Student: The target is a response regulatory domain-containing protein.

Target sequence: MKKGNILLVDDDEIYLYLVKKILSKISERIAISSFTDGEQAINFITNQTEVHQEVPEVILLDVNMPFLDGWGFLVEFEKLKPKLEKSIRIYLVTSSALPSDKQKAKEFQELTGYFVKPITEDNLKNILTEVYETNF

Starting minibinder sequence: DEEIEEAAEELIQLAVRFRELRQETKEVAYRMKEIERRRGSEEDEEEYRRLERRYERLKREIRRLLQRFKEKFAELIDKLIEFEDERRRQ

The predicted pose of the binder on its target:
Amino acid sequence: MKKGNILLVDDDEIYLYLVKKILSKISERIAISSFTDGEQAINFITNQTEVHQEVPEVILLDVNMPFLDGWGFLVEFEKLKPKLEKSIRIYLVTSSALPSDKQKAKEFQELTGYFVKPITEDNLKNILTEVYETNF
Amino acid sequence: DEEIEEAAEELIQLAVRFRELRQETKEVAYRMKEIERRRGSEEDEEEYRRLERRYERLKREIRRLLQRFKEKFAELIDKLIEFEDERRRQ
Repeated sequence: MKKGNILLVDDDEIYLYLVKKILSKISERIAISSFTDGEQAINFITNQTEVHQEVPEVILLDVNMPFLDGWGFLVEFEKLKPKLEKSIRIYLVTSSALPSDKQKAKEFQELTGYFVKPITEDNLKNILTEVYETNF
Repeated sequence: DEEIEEAAEELIQLAVRFRELRQETKEVAYRMKEIERRRGSEEDEEEYRRLERRYERLKREIRRLLQRFKEKFAELIDKLIEFEDERRRQ
């Protein structure tokens, strides 16, 4: 079975810790990386792409982060997208249930989904099933 | 189980404090970004450096809080396993 790579981008380190625990419970075959800074995350993907190294298949992206927020990350990701050797599915995972944030998310074609925190184990299983076409 | 409830309550209090510190780091980061955008005076540079130091202190406190959360979370998991094991023996 092929290992998966999931990237978590969120400044909430308790959230990151808990989601990593849930993902590990679902499958030991998933490698999980995280950044608390959108700029570090975009630089990581950019560097991996430039040296033809593995990039994540899934990004779980928060909106409300210091310095480069989730919207800023998506703007930068759009510039990187033409250089990618494979598609990356980005799911927005945010505290905001505001209709304006949901509407703004629709402006980004690269978003695969939108979740309001807390993200559940069932949500994560569904994401993994969609991306890896394997039951979890 | 009273021990499990106490551990869960401690985790909630840590999470509440963590969220308060996160909110403060976001406010500090916002102010730093505003100053960076307008950059002009020595006073602006001094304020930026003050905010940068405050941001770093907040990040250190958040890391300490995260470590405490991890320890208490692991403790809670151990208690849940022990509780389930005892229930099965009865």

Tutor: Every structure and binding outcome here is a computed prediction, with no experiment behind it.

Student: In the first round, does mutating the binder's Lys70 to Leu and Phe73 to Trp improve the fit to the target?

Tutor: No, predicted binding becomes far worse. Both residues sit on the binder's second helix, where Lys70 rests against target Tyr17 and Phe73 against Tyr17 and Leu18. The variant has no reliable placement on the target, so its contacts are unknown and neither mutation can be singled out. The starting design remains our template, the best so far.

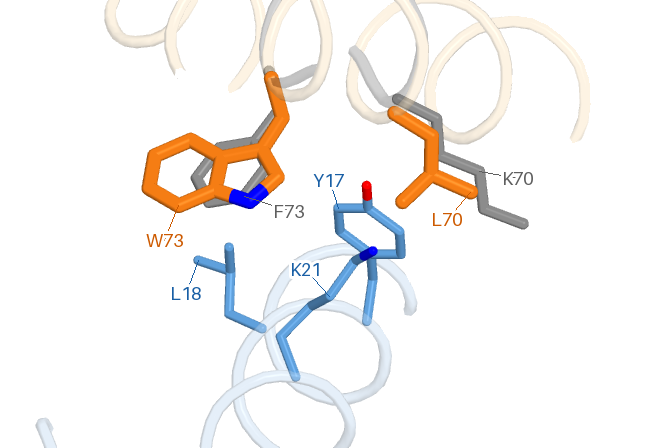
Lys70 to Leu and Phe73 to Trp are overlaid on the template's pose, with old side chains gray, new ones orange, and target Tyr17, Leu18 and Lys21 blue. Each close-up shows one of several predicted models, with close polar atoms joined by dashes; only those that persist from model to model count as bonds in the text.

Student: In which direction do Leu66 to Tyr and Lys70 to Val push binding?

Tutor: Steeply downward, in the prediction. Leu66, also on the second helix, lies against target Glu13 and Ile14. A tyrosine may be too bulky there, or valine too short to reach target Tyr17 as Lys70 does. Both are guesses, because this variant settles into no convincing pose.

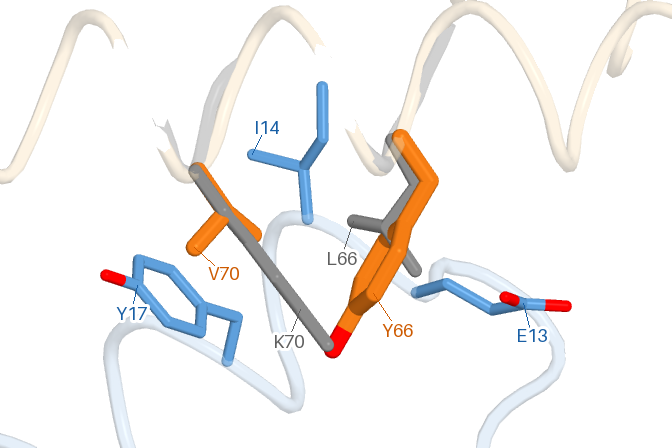
Leu66 to Tyr and Lys70 to Val are overlaid on the template's pose beside target Glu13, Ile14 and Tyr17.

Student: Does Ile62 to Arg undermine what the template already does well?

Tutor: No, it builds on it, and predicted binding improves. The isoleucine, on the second helix, only grazes target Glu13, whereas arginine forms a salt bridge with it. Binder Phe18 loses its contact with target Asp12, but pairing a long, positive side chain with an acidic neighbor apparently outweighs that. Arg62 joins the template.

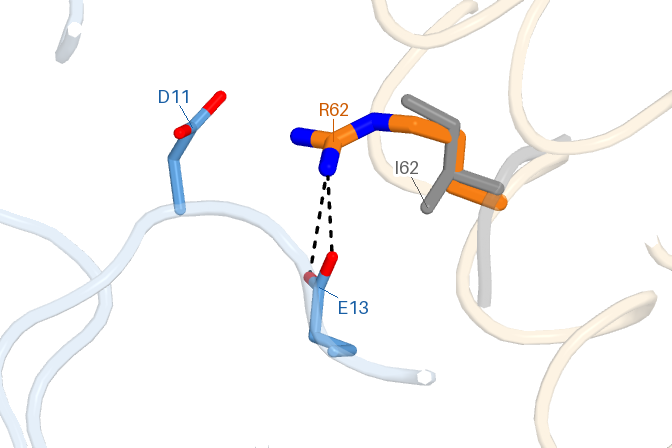
Ile62 to Arg is shown with target Asp11 and Glu13.

Student: Do Ala15 to Val and Phe69 to Gln make this a weaker binder?

Tutor: Yes, it is predicted to be much weaker. Ala15, on the first helix, hardly reaches target Ile14, while Phe69, on the second, covers Ile14 and Tyr17. Putting a polar amide on that hydrophobic patch is a plausible cause, but the mutations come together and the variant's pose is too uncertain to interpret.

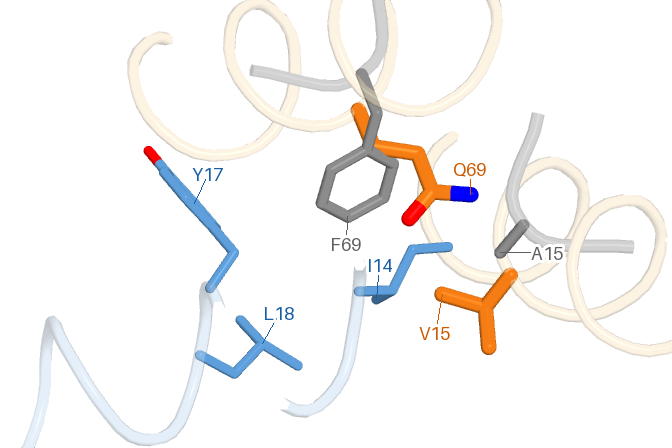
Ala15 to Val and Phe69 to Gln are shown with target Ile14, Tyr17 and Leu18.

Student: Before I put Arg22 to Tyr and Leu66 to Trp on the order sheet, do they hurt binding?

Tutor: Yes, predicted binding suffers badly. Arg22, on the first helix, forms salt bridges with target Asp11 and Asp12, though it also sits near the positive Lys117. Tyrosine cannot supply that charge pairing, and tryptophan may crowd target Glu13 and Ile14 where leucine fits. Without a dependable pose, either explanation remains open.

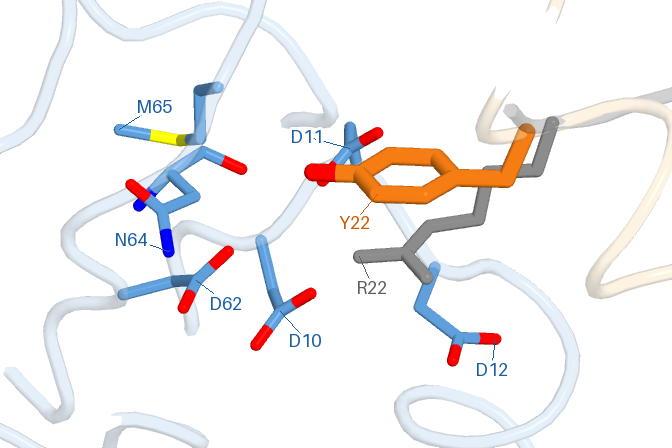
Arg22 to Tyr is overlaid on the template's pose among target Asp10, Asp11, Asp12, Asp62, Asn64 and Met65.

Student: Is binding preserved, improved or reduced following Ala29 to Tyr?

Tutor: Reduced, according to the prediction. At this first-helix position, both alanine and tyrosine touch Pro66 and Phe67 in a target loop. With tyrosine, however, binder Lys33 loses its hydrogen bond to the Phe67 backbone, and binder Tyr55 loses its contact with that residue. Binder Phe69 does pick up target Leu18, but the larger ring at position 29 seems to hold its neighbors off the loop.

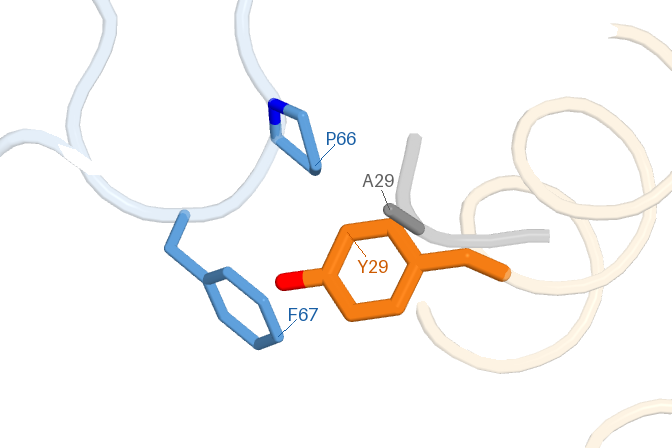
Ala29 to Tyr is shown with target Pro66 and Phe67.

Student: Do Lys70 to His and Phe73 to Met improve complementarity at the interface?

Tutor: No, modelled binding worsens sharply. Histidine still meets target Tyr17, as lysine does. Methionine meets it too, but gives up Phe73's contact with target Leu18. That suggests a broad ring is useful for spanning both residues, although this round cannot separate its loss from the effect of histidine.

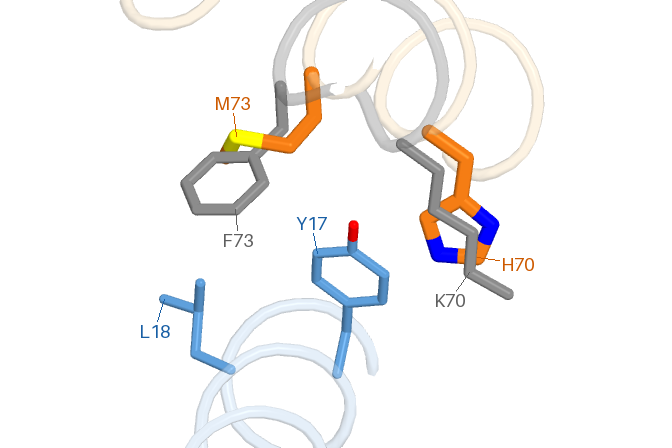
Lys70 to His and Phe73 to Met are shown with target Tyr17 and Leu18.

Student: Which way does Lys26 to Thr push binding?

Tutor: Nowhere much; predicted binding stays put. Lys26, on the first helix, donates a hydrogen bond to the backbone of target Asn64. The shorter threonine loses it and merely brushes target Asp11, so that bond appears to contribute little. The template keeps its lysine.

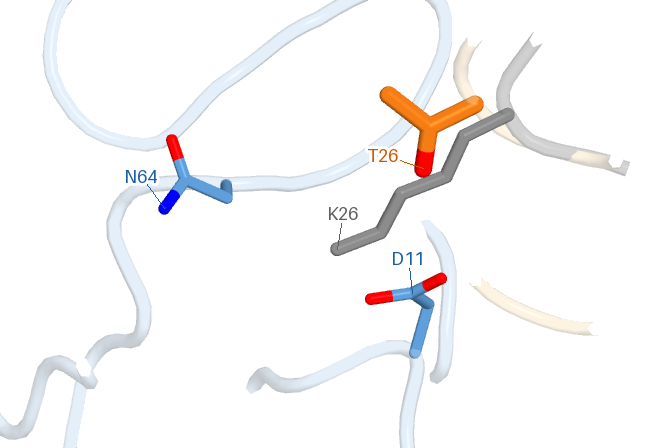
Lys26 to Thr is shown with target Asp11 and Asn64.

Student: Do Lys26 to His and Arg62 to Gln undermine the template's strengths?

Tutor: No, they build on them, with better predicted binding. Where lysine offers a backbone hydrogen bond, His26 hydrogen-bonds to target Asp11 and Asn64 and nestles against both, as well as Pro66. Binder Arg22 trades its salt bridge with target Asp12 for one with target Asp62 and gains a hydrogen bond to the Asn64 backbone. Binder Lys33 now leans on target Phe67.

Gln62, meanwhile, gives up the salt bridge to target Glu13 and makes no lasting contact. A compact polar ring linking the target's loops looks like the source of the gain, but neither mutation is tested alone. Both enter the template.

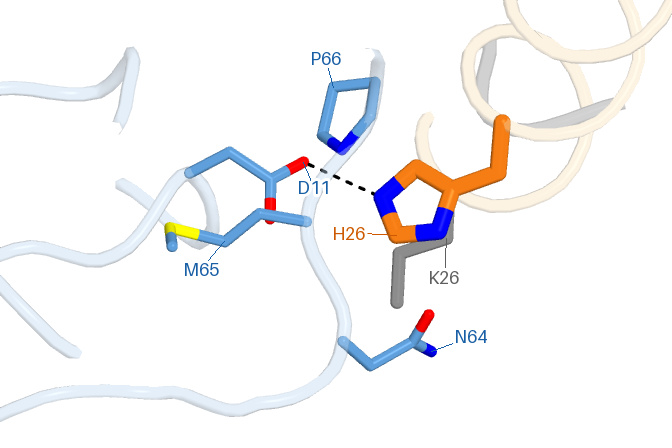
Lys26 to His is shown with target Asp11, Asn64, Met65 and Pro66.

Student: Does Phe69 to Met make the binder weaker?

Tutor: Yes, far weaker in the prediction. In this template, Phe69 spans target Ile14, Tyr17 and Leu18. Methionine retains only Ile14, and binder Phe73 also comes away from Tyr17 and Leu18. New salt bridges from binder Lys59 and Arg63 to target Glu13 do not rescue it, nor does binder Arg22 moving clear of target Lys117. The ring probably keeps this whole hydrophobic region seated.

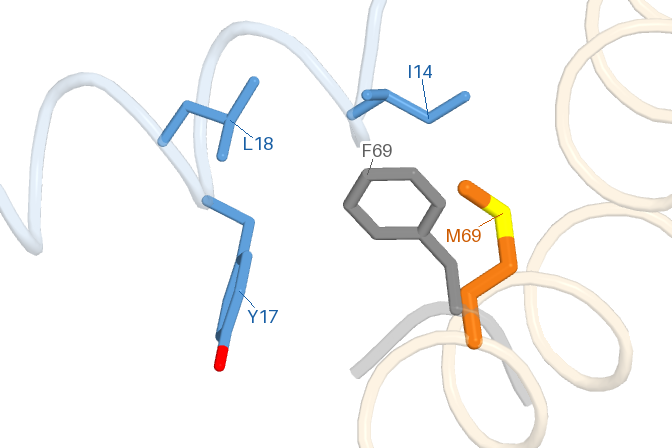
Phe69 to Met is shown with target Ile14, Tyr17 and Leu18.

Student: Before I order Arg87 to Asn, does it hurt binding?

Tutor: No, it is predicted to be essentially neutral. Position 87 lies near the end of the second helix, and neither side chain holds a contact with the target, which likely explains why removing the charge matters so little. The template is unchanged.

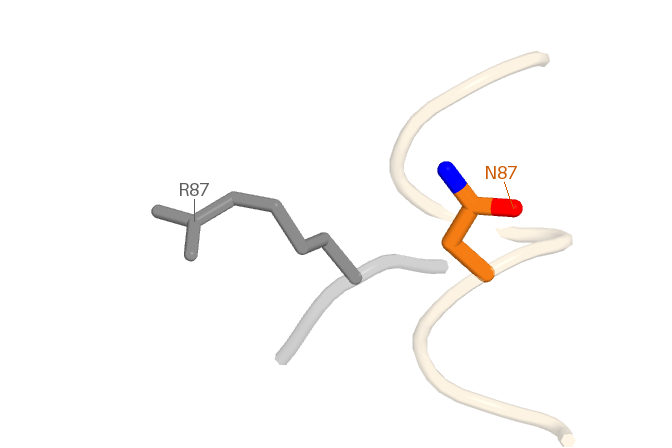
Arg87 to Asn is shown with no target residue near enough to draw.

Student: Does Arg63 to His leave binding preserved, improved or reduced?

Tutor: Preserved, as modelled. Although Arg63 reaches target Glu13 in the Met69 variant, it has no stable partner on the target in the template, and histidine finds none either. There seems to be little to lose here, and the mutation is not carried forward.

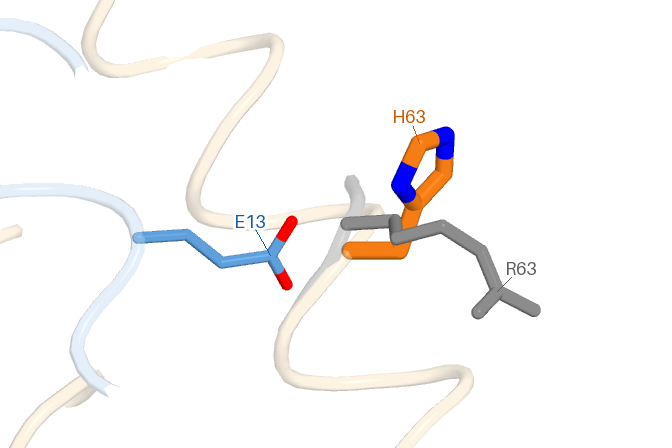
Arg63 to His is shown with target Glu13.

Student: Does Ala15 to Trp make the surfaces more complementary?

Tutor: Not in a way that counts: predicted binding is about the same. Alanine only skims target Ile14, while tryptophan lies against both Ile14 and Leu18. The contacts do not explain why this extra hydrophobic packing brings no benefit. The template retains Ala15.

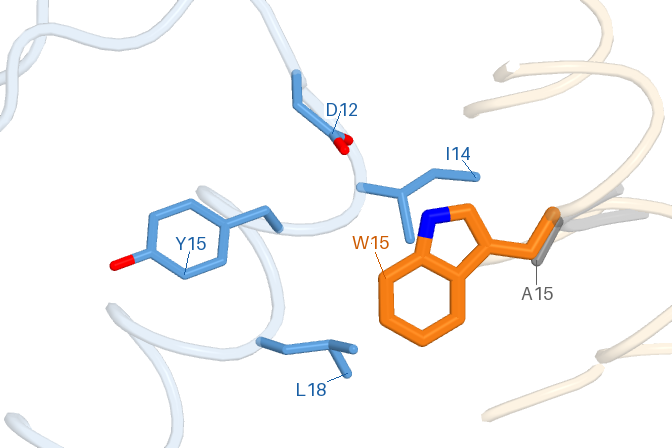
Ala15 to Trp is shown with target Asp12, Ile14, Tyr15 and Leu18.

Student: In which direction does the binder's Leu14 to Ile move binding?

Tutor: Neither way, by the prediction. This first-helix leucine makes only glancing contact with the target's Ile14, and its replacement makes no consistent contact. Swapping similar hydrophobic side chains at the margin apparently costs little. Leu14 stays.

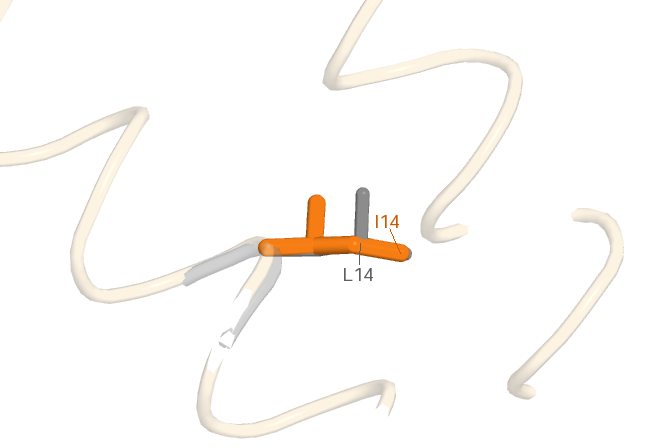
Leu14 to Ile is shown with no target residue close enough to include.

Student: Does Phe69 to Leu undermine what the template does well?

Tutor: Yes, predicted binding falls. Leucine keeps target Ile14 but misses Tyr17 and Leu18, and binder Phe73 loses Leu18 too. Leucine and methionine are both hydrophobic and both fall short as single mutations, so this position seems to need the breadth and flat shape of phenylalanine as well as its nonpolar character.

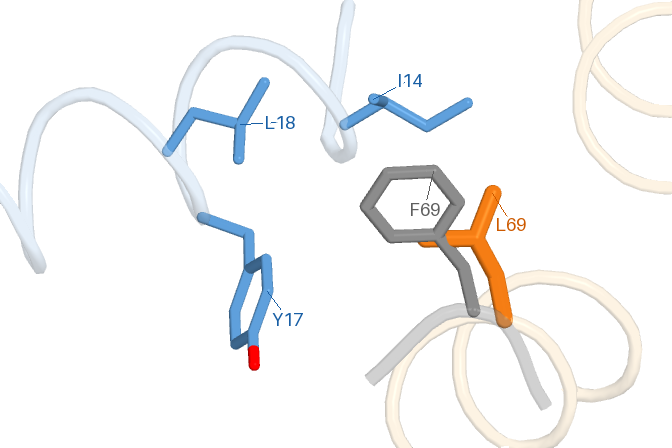
Phe69 to Leu is shown with target Ile14, Tyr17 and Leu18.

Student: Do Phe18 to Leu and Lys33 to Gln weaken the binder?

Tutor: Yes, it is expected to bind more weakly. Phe18, on the first helix, lies across target Asp12, Glu13 and Ile14, while leucine reaches only Ile14. Gln33 preserves both the backbone hydrogen bond and the packing that lysine makes with target Phe67. That points toward the missing ring, though losing the lysine's charge could also matter.

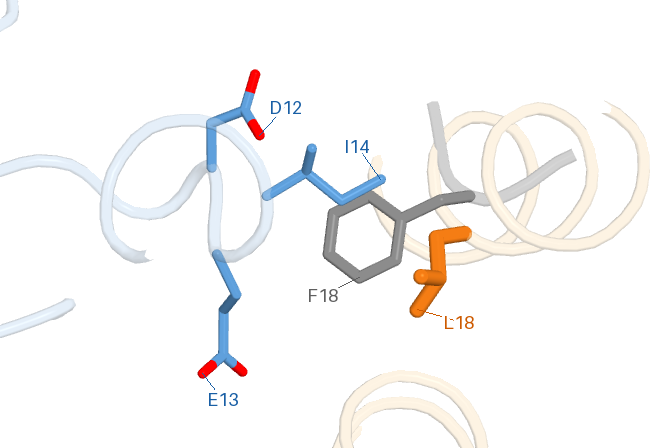
Phe18 to Leu is shown with target Asp12, Glu13 and Ile14.

Student: Before Arg22 to Lys and Ala29 to Phe go on the order sheet, do they hurt binding?

Tutor: Yes, computed binding suffers greatly. Arg22 forms salt bridges with target Asp10, Asp11 and Asp62 and hydrogen-bonds to the Asn64 backbone. Lysine still touches Asp11 and Asp12, but of those polar links it keeps only the bridge to Asp11. Its amine probably cannot stand in for arginine's broad guanidinium group.

Phe29 still meets target Pro66 and Phe67, yet binder Met32 loses its contact with Phe67 and binder Lys33 its hydrogen bond there, echoing the tyrosine round. Binder Phe18 also slips off target Glu13. Either mutation, or both, could account for the drop.

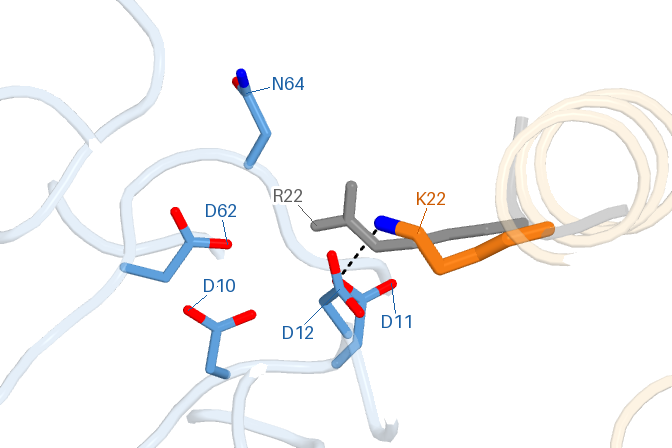
Arg22 to Lys is shown with target Asp10, Asp11, Asp12, Asp62 and Asn64.

Student: Which design comes out best overall?

Tutor: The template carrying Lys26 to His and Ile62 to Gln, the latter by way of arginine. Its predicted binding is far better than the starting design's, and its interface is modelled with confidence.

Final sequence: DEEIEEAAEELIQLAVRFRELRQETHEVAYRMKEIERRRGSEEDEEEYRRLERRYERLKREQRRLLQRFKEKFAELIDKLIEFEDERRRQ

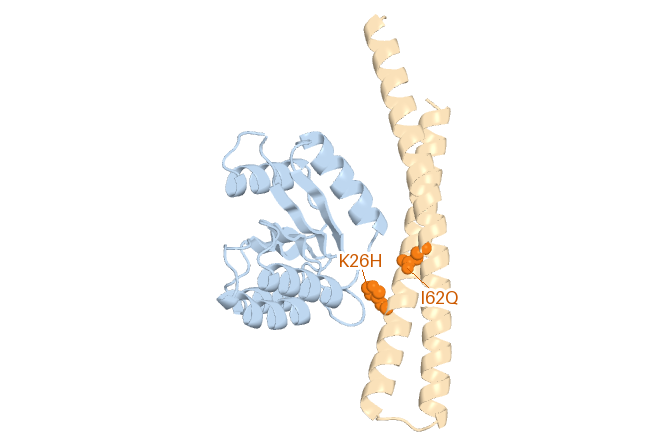
The whole final complex is shown with the target pale blue, the binder pale orange, and the side chains that differ from the start, His26 and Gln62, as orange spheres.

Student: So what does this target want from a binder?

Tutor: Along the target's helix, the predictions favor broad nonpolar cover of Ile14, Tyr17 and Leu18. Binder Phe69 has the clearest support. Phe18, Leu66, Lys70 and Phe73 also pack against this helix and look worth keeping, though they are changed only in paired mutations.

At the target's acidic loops, they favor side chains that can engage several partners: arginine at binder position 22 for target Asp10, Asp11 and Asp62, and histidine at 26 for target Asp11 and Asn64. Binder Arg19 adds a salt bridge to target Asp12. Beside target Pro66 and Phe67, they favor a small alanine at 29, which seems to let binder Met32, Lys33 and Tyr55 close around Phe67.

The predictions argue against an aromatic ring at binder position 29, nonaromatic replacements at 69 and, less certainly, giving up Arg22 or the rings at 18 and 73. The single mutations tried at 14, 15, 63 and 87 make little difference, so added contact alone is no guarantee of better predicted binding.